Target, a MaoC family dehydratase from Bacillales: MTKTITNLFKGQTARLKRTFTDKDVKLSSELTNDFSPVYDSNANIWKEYYANPIVPALLTEGLITEVISTELPGIPCVLLQKDLVFYSPVYVGDEITAELVIIDKNLERNWVTEKVTCFDQDGNEVIKGQVVVYLLSNQT

Starting design, a 72-residue minibinder: QDLSRPLTKEEADEYFSEEMRDEVNAEVFAKLDAIAAASGDGAGPTIEEMQRAFAEVTASIRRRFLRRLAAR

Predicted complex (target, then binder):
Amino acid sequence: MTKTITNLFKGQTARLKRTFTDKDVKLSSELTNDFSPVYDSNANIWKEYYANPIVPALLTEGLITEVISTELPGIPCVLLQKDLVFYSPVYVGDEITAELVIIDKNLERNWVTEKVTCFDQDGNEVIKGQVVVYLLSNQT
Amino acid sequence: QDLSRPLTKEEADEYFSEEMRDEVNAEVFAKLDAIAAASGDGAGPTIEEMQRAFAEVTASIRRRFLRRLAAR
Repeated sequence: MTKTITNLFKGQTARLKRTFTDKDVKLSSELTNDFSPVYDSNANIWKEYYANPIVPALLTEGLITEVISTELPGIPCVLLQKDLVFYSPVYVGDEITAELVIIDKNLERNWVTEKVTCFDQDGNEVIKGQVVVYLLSNQT
Repeated sequence: QDLSRPLTKEEADEYFSEEMRDEVNAEVFAKLDAIAAASGDGAGPTIEEMQRAFAEVTASIRRRFLRRLAAR
């Protein structure tokens, strides 16, 4: 079934969840060449600020883009806006849910606006924000 | 001066409120309407023009919001 903007509606919601592991962090560091000690379990600098080494924000943001690409709208699209606020770090072992909700759509301009909330296994919000996505639905 | 600390959850709720979203949309629509009027050929804005409009408006509105918070 091919989705178009007319099939999307205000209040439509999608969620994906993922547990971030030490392996994920190592892969992220290798990919980005970011070996900051805030991610290193053997370093001490993070212990005055956090309970554990943190997961890079790019990994949690990747879960947001996975929801966009695979679920909501789950068709080819381009980001027009991504505006996020980070409340709390994500720790290795956390199960993070990314929830996106359609809060507006513009039929004439072929875009949708989605509210973003990411939360951990205890319900603590770690990210809040908004995305606007333009649908490449002309090729349906 | 701009706010020099992270937003609280309540401040983020205000920033992402329907009222602030309406402000962003109104300014984006105005920019895109001006682009369409200037083109003269009836073509709508390109994806790049839409991206630029959102980027400019979001930056402007975020800056104004942060100044307002810092003044409280």

The site lay mostly on target β-strands, where the hydrophobic Leu80, Val85, Trp111, Val132 and Tyr134 mixed with the polar Gln81, Asp83, Lys128 and Gln130. Target loops contributed Tyr87, Arg109 and Glu125. The binder met this surface with three helices: helix 1 by the target's Val85 and Tyr87, helix 2 by its Arg109 and Trp111, and helix 3 along its Leu79 to Asp83 stretch.

All structures and binding effects here were computed, not measured. Each mutant carried two binder substitutions made on the baseline, the best design up to that point.

## Mutant 1: Leu32Thr and Ile47Tyr

Predicted binding was weaker with Leu32Thr and Ile47Tyr than for the starting design. Binder Leu32 had rested against target Arg109 and Trp111, and binder Ile47 against target Tyr134. The mutant could not be placed reliably, so its contacts were unknown. Threonine may have offered too little hydrophobic surface, or tyrosine too much bulk.

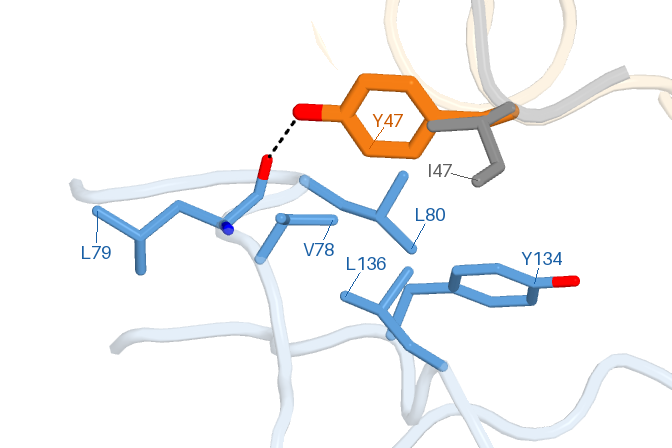
Ile47Tyr, with the old side chain in gray, the new one in orange, and target Val78, Leu79, Leu80, Tyr134 and Leu136 in blue. Only one of the repeated predictions is pictured each time, with dashes for its possible hydrogen bonds; only those that persist from model to model count as bonds in the text.

## Mutant 2: Pro45Gln and Thr58Tyr

Pro45Gln with Thr58Tyr decreased predicted affinity. Binder loop position 45 only grazed target Arg109 with either residue. On helix 3, Thr58 had hydrogen-bonded to target Gln81, whereas tyrosine lay against the target's Gln81 and Asp83 and bonded to its Gln130. Contacts along helix 1 were reshuffled, and binder Arg62 lost its salt bridge to target Asp83. The ring may have crowded a polar patch better suited to threonine, though losing the proline could also have mattered.

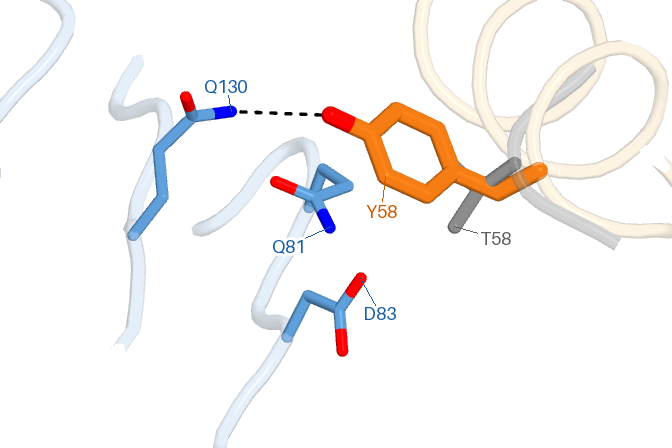
Thr58Tyr with target Gln81, Asp83 and Gln130.

## Mutant 3: Gly44Pro and Ala53Val

With Gly44Pro and Ala53Val, predicted binding was stronger, and this mutant became the baseline. Neither position made a persistent target contact before or after, so contacts did not explain the gain. Proline may have stiffened the loop leading into helix 3, or valine may have improved that helix's packing within the binder.

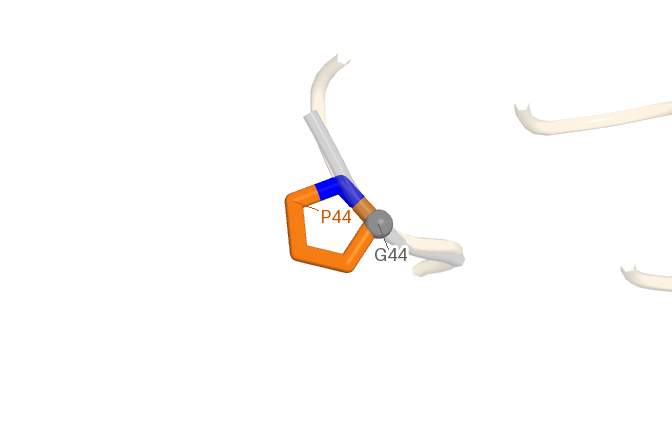
Gly44Pro, with no target residue near enough to draw.

## Mutant 4: Ala12Thr and Asp33Gly

Predicted affinity decreased sharply with Ala12Thr and Asp33Gly. In the baseline, Ala12 on helix 1 sat against target Tyr87, and Asp33 on helix 2 formed a salt bridge with target Arg109. The mutant had no dependable binding orientation. Glycine could not make that bridge and tends to destabilize helices, while a branched, polar threonine may have fitted poorly in the alanine's place.

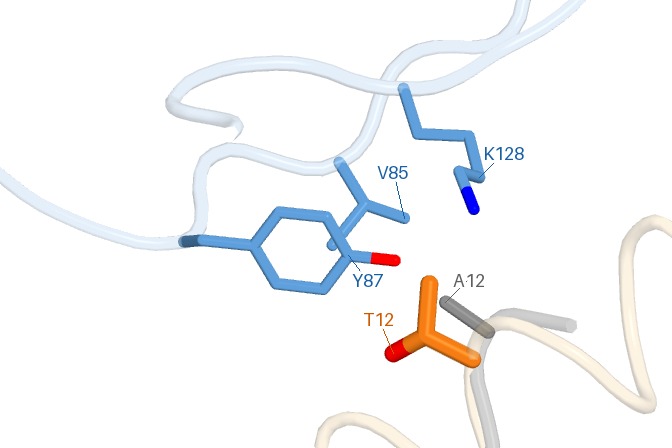
Ala12Thr with target Val85, Tyr87 and Lys128.

## Mutant 5: Ala12Glu and Phe54Glu

Ala12Glu and Phe54Glu made predicted binding much weaker. Phe54, on helix 3, had nestled among target Leu80, Gln81, Trp111 and Val132, while binder Ala12 met target Tyr87. No trustworthy model of the new complex emerged. A carboxylate would probably be costly to bury in the ring's largely hydrophobic seat, although its effect could not be separated from that of the other glutamate.

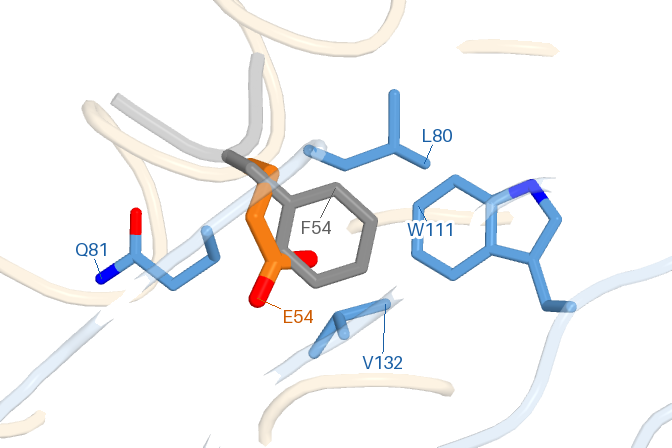
Phe54Glu with target Leu80, Gln81, Trp111 and Val132.

## Mutant 6: Ala12Val and Arg21Phe

Combining Ala12Val with Arg21Phe decreased predicted affinity. The valine kept the contact with target Tyr87 and also reached target Val85 and Lys128. On helix 2, the phenylalanine retained arginine's contact with target Ile103 and added target Asp104 and Thr113. Broader contact thus did not mean a better fit. Valine may have been too bulky, or an acidic neighbour may have suited arginine better than a nonpolar ring.

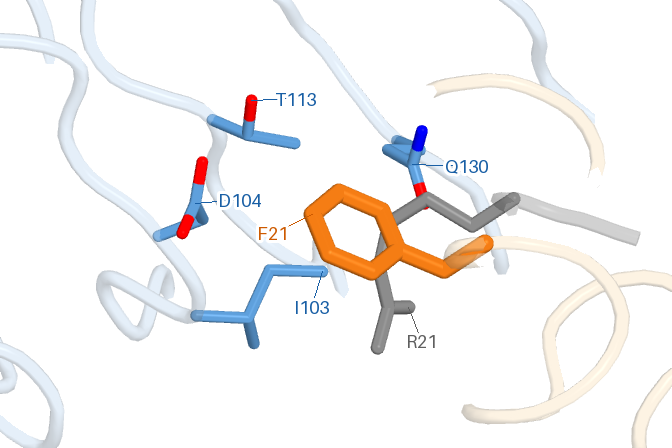
Arg21Phe with target Ile103, Asp104, Thr113 and Gln130.

## Mutant 7: Lys9Arg and Ile35Leu

Predicted binding was essentially unchanged by Lys9Arg and Ile35Leu, and neither was kept. Like the lysine, binder Arg9 leaned on target Tyr87, but it added a salt bridge to target Glu125 and a hydrogen bond to that residue's backbone. Binder position 35 had no lasting target contact in either form. The new polar bonds may have done little more than replace interactions with water.

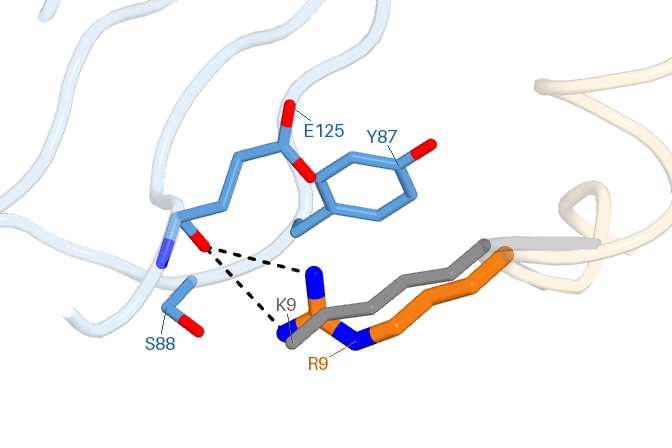
Lys9Arg with target Tyr87, Ser88 and Glu125.

## Mutant 8: Asp13Glu and Phe29Gln

The pair Asp13Glu and Phe29Gln gave weaker predicted binding. Binder Asp13 had formed a salt bridge with target Lys128; the longer glutamate merely lay against that lysine and brought its charge close to target Glu125. Binder Phe29 had covered target Arg109 and Trp111, whereas glutamine offered only a hydrogen bond to the arginine. Poorer charge pairing, lost aromatic packing or both could have been responsible.

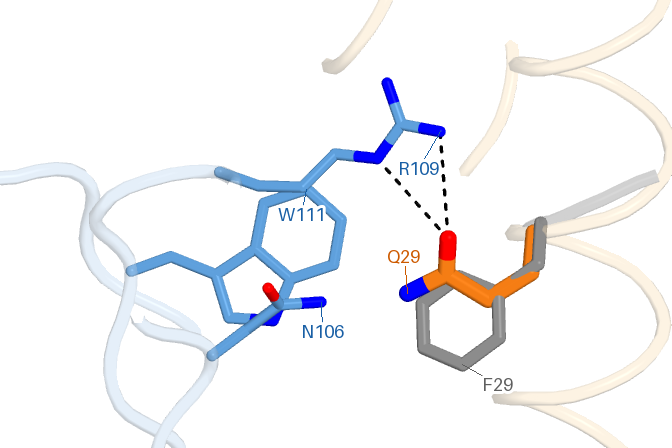
Phe29Gln with target Asn106, Arg109 and Trp111.

## Mutant 9: Val24Arg and Gln51Phe

Val24Arg and Gln51Phe brought a large decrease in predicted affinity. Binder Gln51 had hydrogen-bonded to the backbone of target Leu79 and rested on target Leu80, while binder Val24 just brushed target Gln81. The mutant's placement was too uncertain to assign contacts. A phenylalanine side chain could not supply that hydrogen bond, and a long, charged arginine may have been hard to accommodate in place of valine.

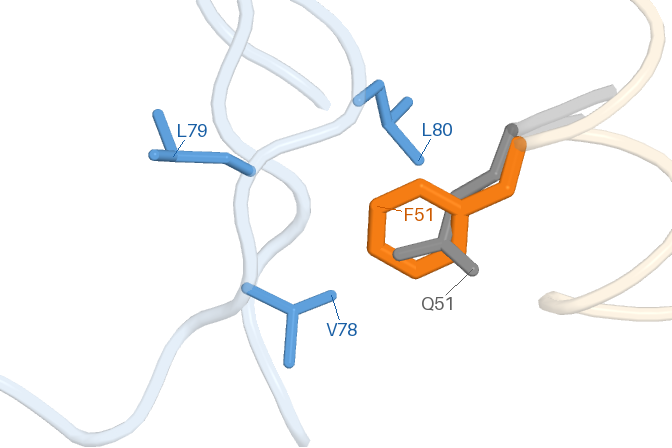
Gln51Phe, with the mutant superimposed on the baseline's pose, beside target Val78, Leu79 and Leu80.

## Mutant 10: Leu7Phe and Val24Leu

Predicted affinity increased with Leu7Phe and Val24Leu, and both joined the baseline. In the loop before helix 1, Leu7 had only skimmed target Val85 and Tyr87, but phenylalanine settled against the valine. Binder position 24 stayed in marginal contact with target Gln81. The ring plausibly extended the hydrophobic interface, though the new leucine, which favors helices more than valine does, may also have helped.

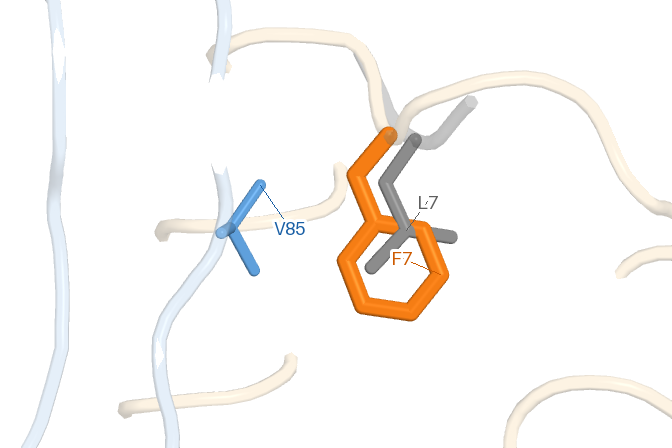
Leu7Phe with target Val85.

## Mutant 11: Asp22Leu and Glu49Gln

Asp22Leu and Glu49Gln left predicted binding about the same, so the baseline stood. Neither position, on helices 2 and 3 respectively, engaged the target consistently before or after. Salt bridges appeared elsewhere, from binder Lys9 to target Glu125 and from binder Arg21 to target Asp104, without evident net benefit.

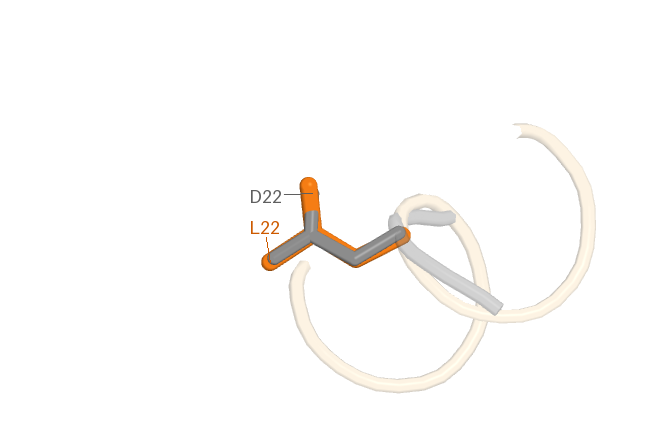
Asp22Leu, with no target residue close enough to show.

## Mutant 12: Glu27Asp and Leu66Arg

Stronger predicted binding followed Glu27Asp and Leu66Arg, and both were carried forward. Neither the old nor the new residues, on helices 2 and 3, held a stable target contact. However, binder Arg62, a helical turn from position 66, gained a hydrogen bond to the backbone of target Leu84. The benefit was presumably indirect and could not be assigned to either substitution.

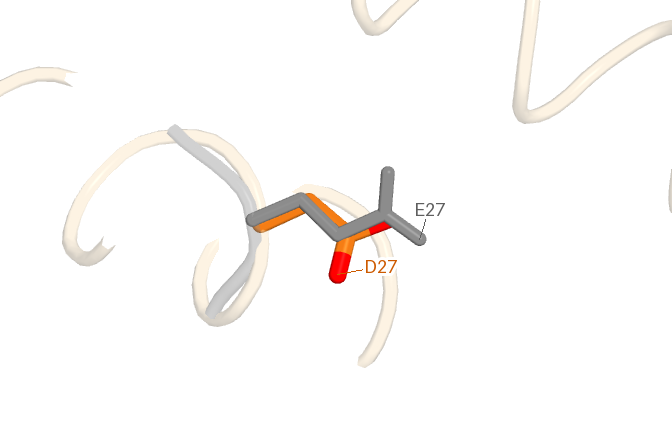
Glu27Asp, with no target residue within drawing range.

## Mutant 13: Phe29Arg and Phe54Leu

With Phe29Arg and Phe54Leu, predicted binding was far weaker. Binder position 29 traded its packing against target Arg109 and Trp111 for a salt bridge to target Glu108. Binder Leu54 still met target Leu80, Trp111 and Val132, but a backbone hydrogen bond replaced the packing against target Gln81. Although new contacts formed elsewhere, binder Phe7, Ala12 and Tyr15 all lost packing. Removing both rings from around target Trp111 may have changed how the whole binder sat.

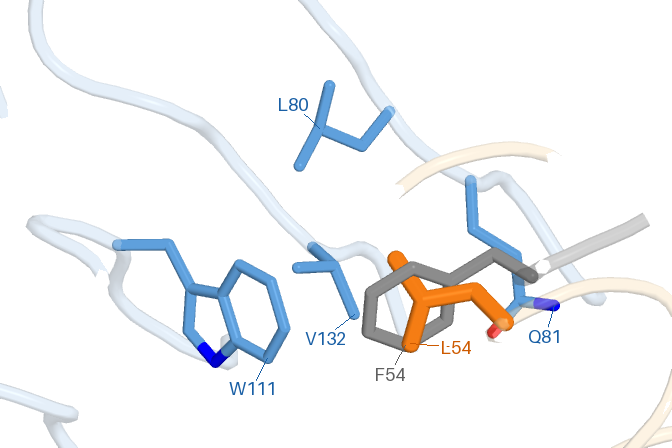
Phe54Leu with target Leu80, Gln81, Trp111 and Val132.

## Mutant 14: Lys31Ala and Phe54Leu

Lys31Ala together with Phe54Leu greatly decreased predicted affinity. Position 31, on helix 2, had no regular target contact as either residue. Binder Leu54 kept the ring's hydrophobic partners but lost target Gln81. Binder Val28 picked up target Trp111, while binder Arg62 lost its bond to target Leu84. Suspicion fell mainly on the leucine, which probably underfilled the space left by the ring.

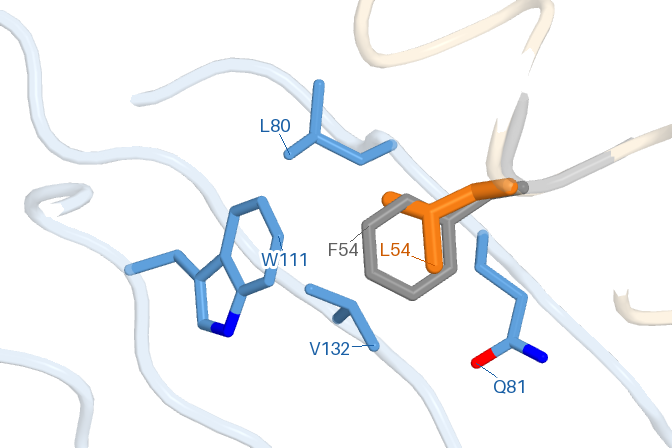
Phe54Leu among target Leu80, Gln81, Trp111 and Val132.

## Mutant 15: Glu11Asp and Phe54Met

Predicted binding was weaker with Glu11Asp and Phe54Met. Position 11, on helix 1, made no sustained target contact either way. Binder Met54 reached all the ring's partners, including target Gln81, although the bond from binder Arg62 to target Leu84 was again lost. The setback was smaller than in the Phe54Leu mutants, suggesting that flexible methionine imitated the ring better, though the accompanying substitutions differed.

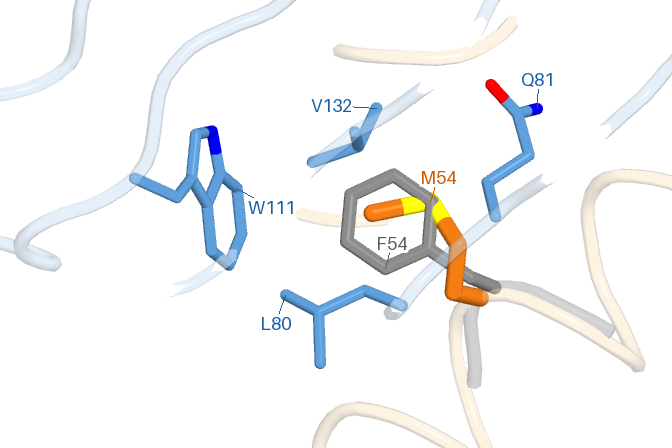
Phe54Met with target Leu80, Gln81, Trp111 and Val132.

## Mutant 16: Lys9Glu and Phe54Leu

For Lys9Glu with Phe54Leu, predicted affinity decreased steeply. Binder Glu9 stayed against target Tyr87 but put a negative charge near target Glu125. Binder Leu54 retained only target Leu80 and Trp111. Repulsion may have contributed, but large losses with three different companion substitutions pointed to Phe54Leu as the likely common cause.

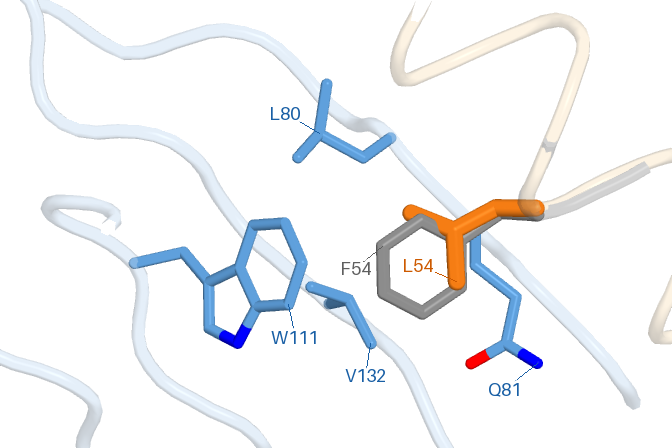
Phe54Leu beside target Leu80, Gln81, Trp111 and Val132.

## The final design

The best design was mutant 12, which carried Leu7Phe, Val24Leu, Glu27Asp, Gly44Pro, Ala53Val and Leu66Arg. Its predicted binding was far stronger than that of the starting design, and its interface was modelled with confidence.

Final sequence: QDLSRPFTKEEADEYFSEEMRDELNADVFAKLDAIAAASGDGAPPTIEEMQRVFAEVTASIRRRFRRRLAAR

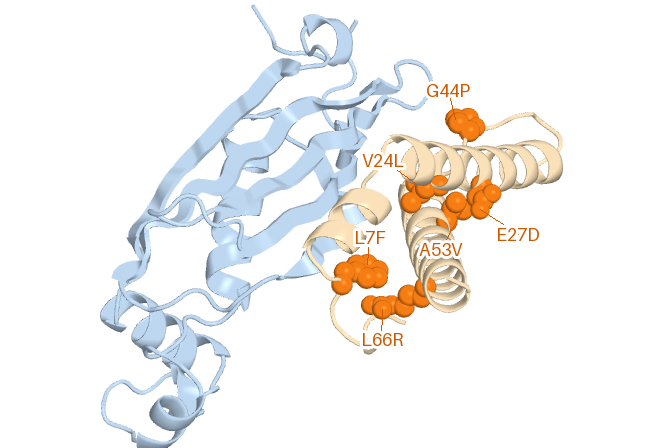
The final complex, with the target in pale blue, the binder in pale orange and side chains that differ from the start as orange spheres.

## What this target wants from a binder

Most clearly, the predictions favored phenylalanine at binder position 54, seated among target Leu80, Gln81, Trp111 and Val132. Around it, they favored keeping the binder's aromatic Phe29 and aliphatic Leu32 on target Arg109 and Trp111, and its Ile47 on target Tyr134. Near target Val85, the preferred binder had a ring at position 7 and a small alanine at 12. Binder Tyr15, Phe16 and Met50 also carried the interface but were never varied.

The favored polar pairs, binder residue first, were Asp13 with Lys128, Asp33 with Arg109, Gln51 with the Leu79 backbone, Thr58 with Gln81, and Arg62 with Asp83 and the Leu84 backbone.

Because substitutions came in pairs, preferences at single positions remained inferences. Within that limit, the predictions argued against replacing the binder's rings at 29 and 54, enlarging its residues at 12 and 58, or bringing acidic groups near target Glu125. They favored preserving the central contacts while refining the binder's rim and positions outside the interface.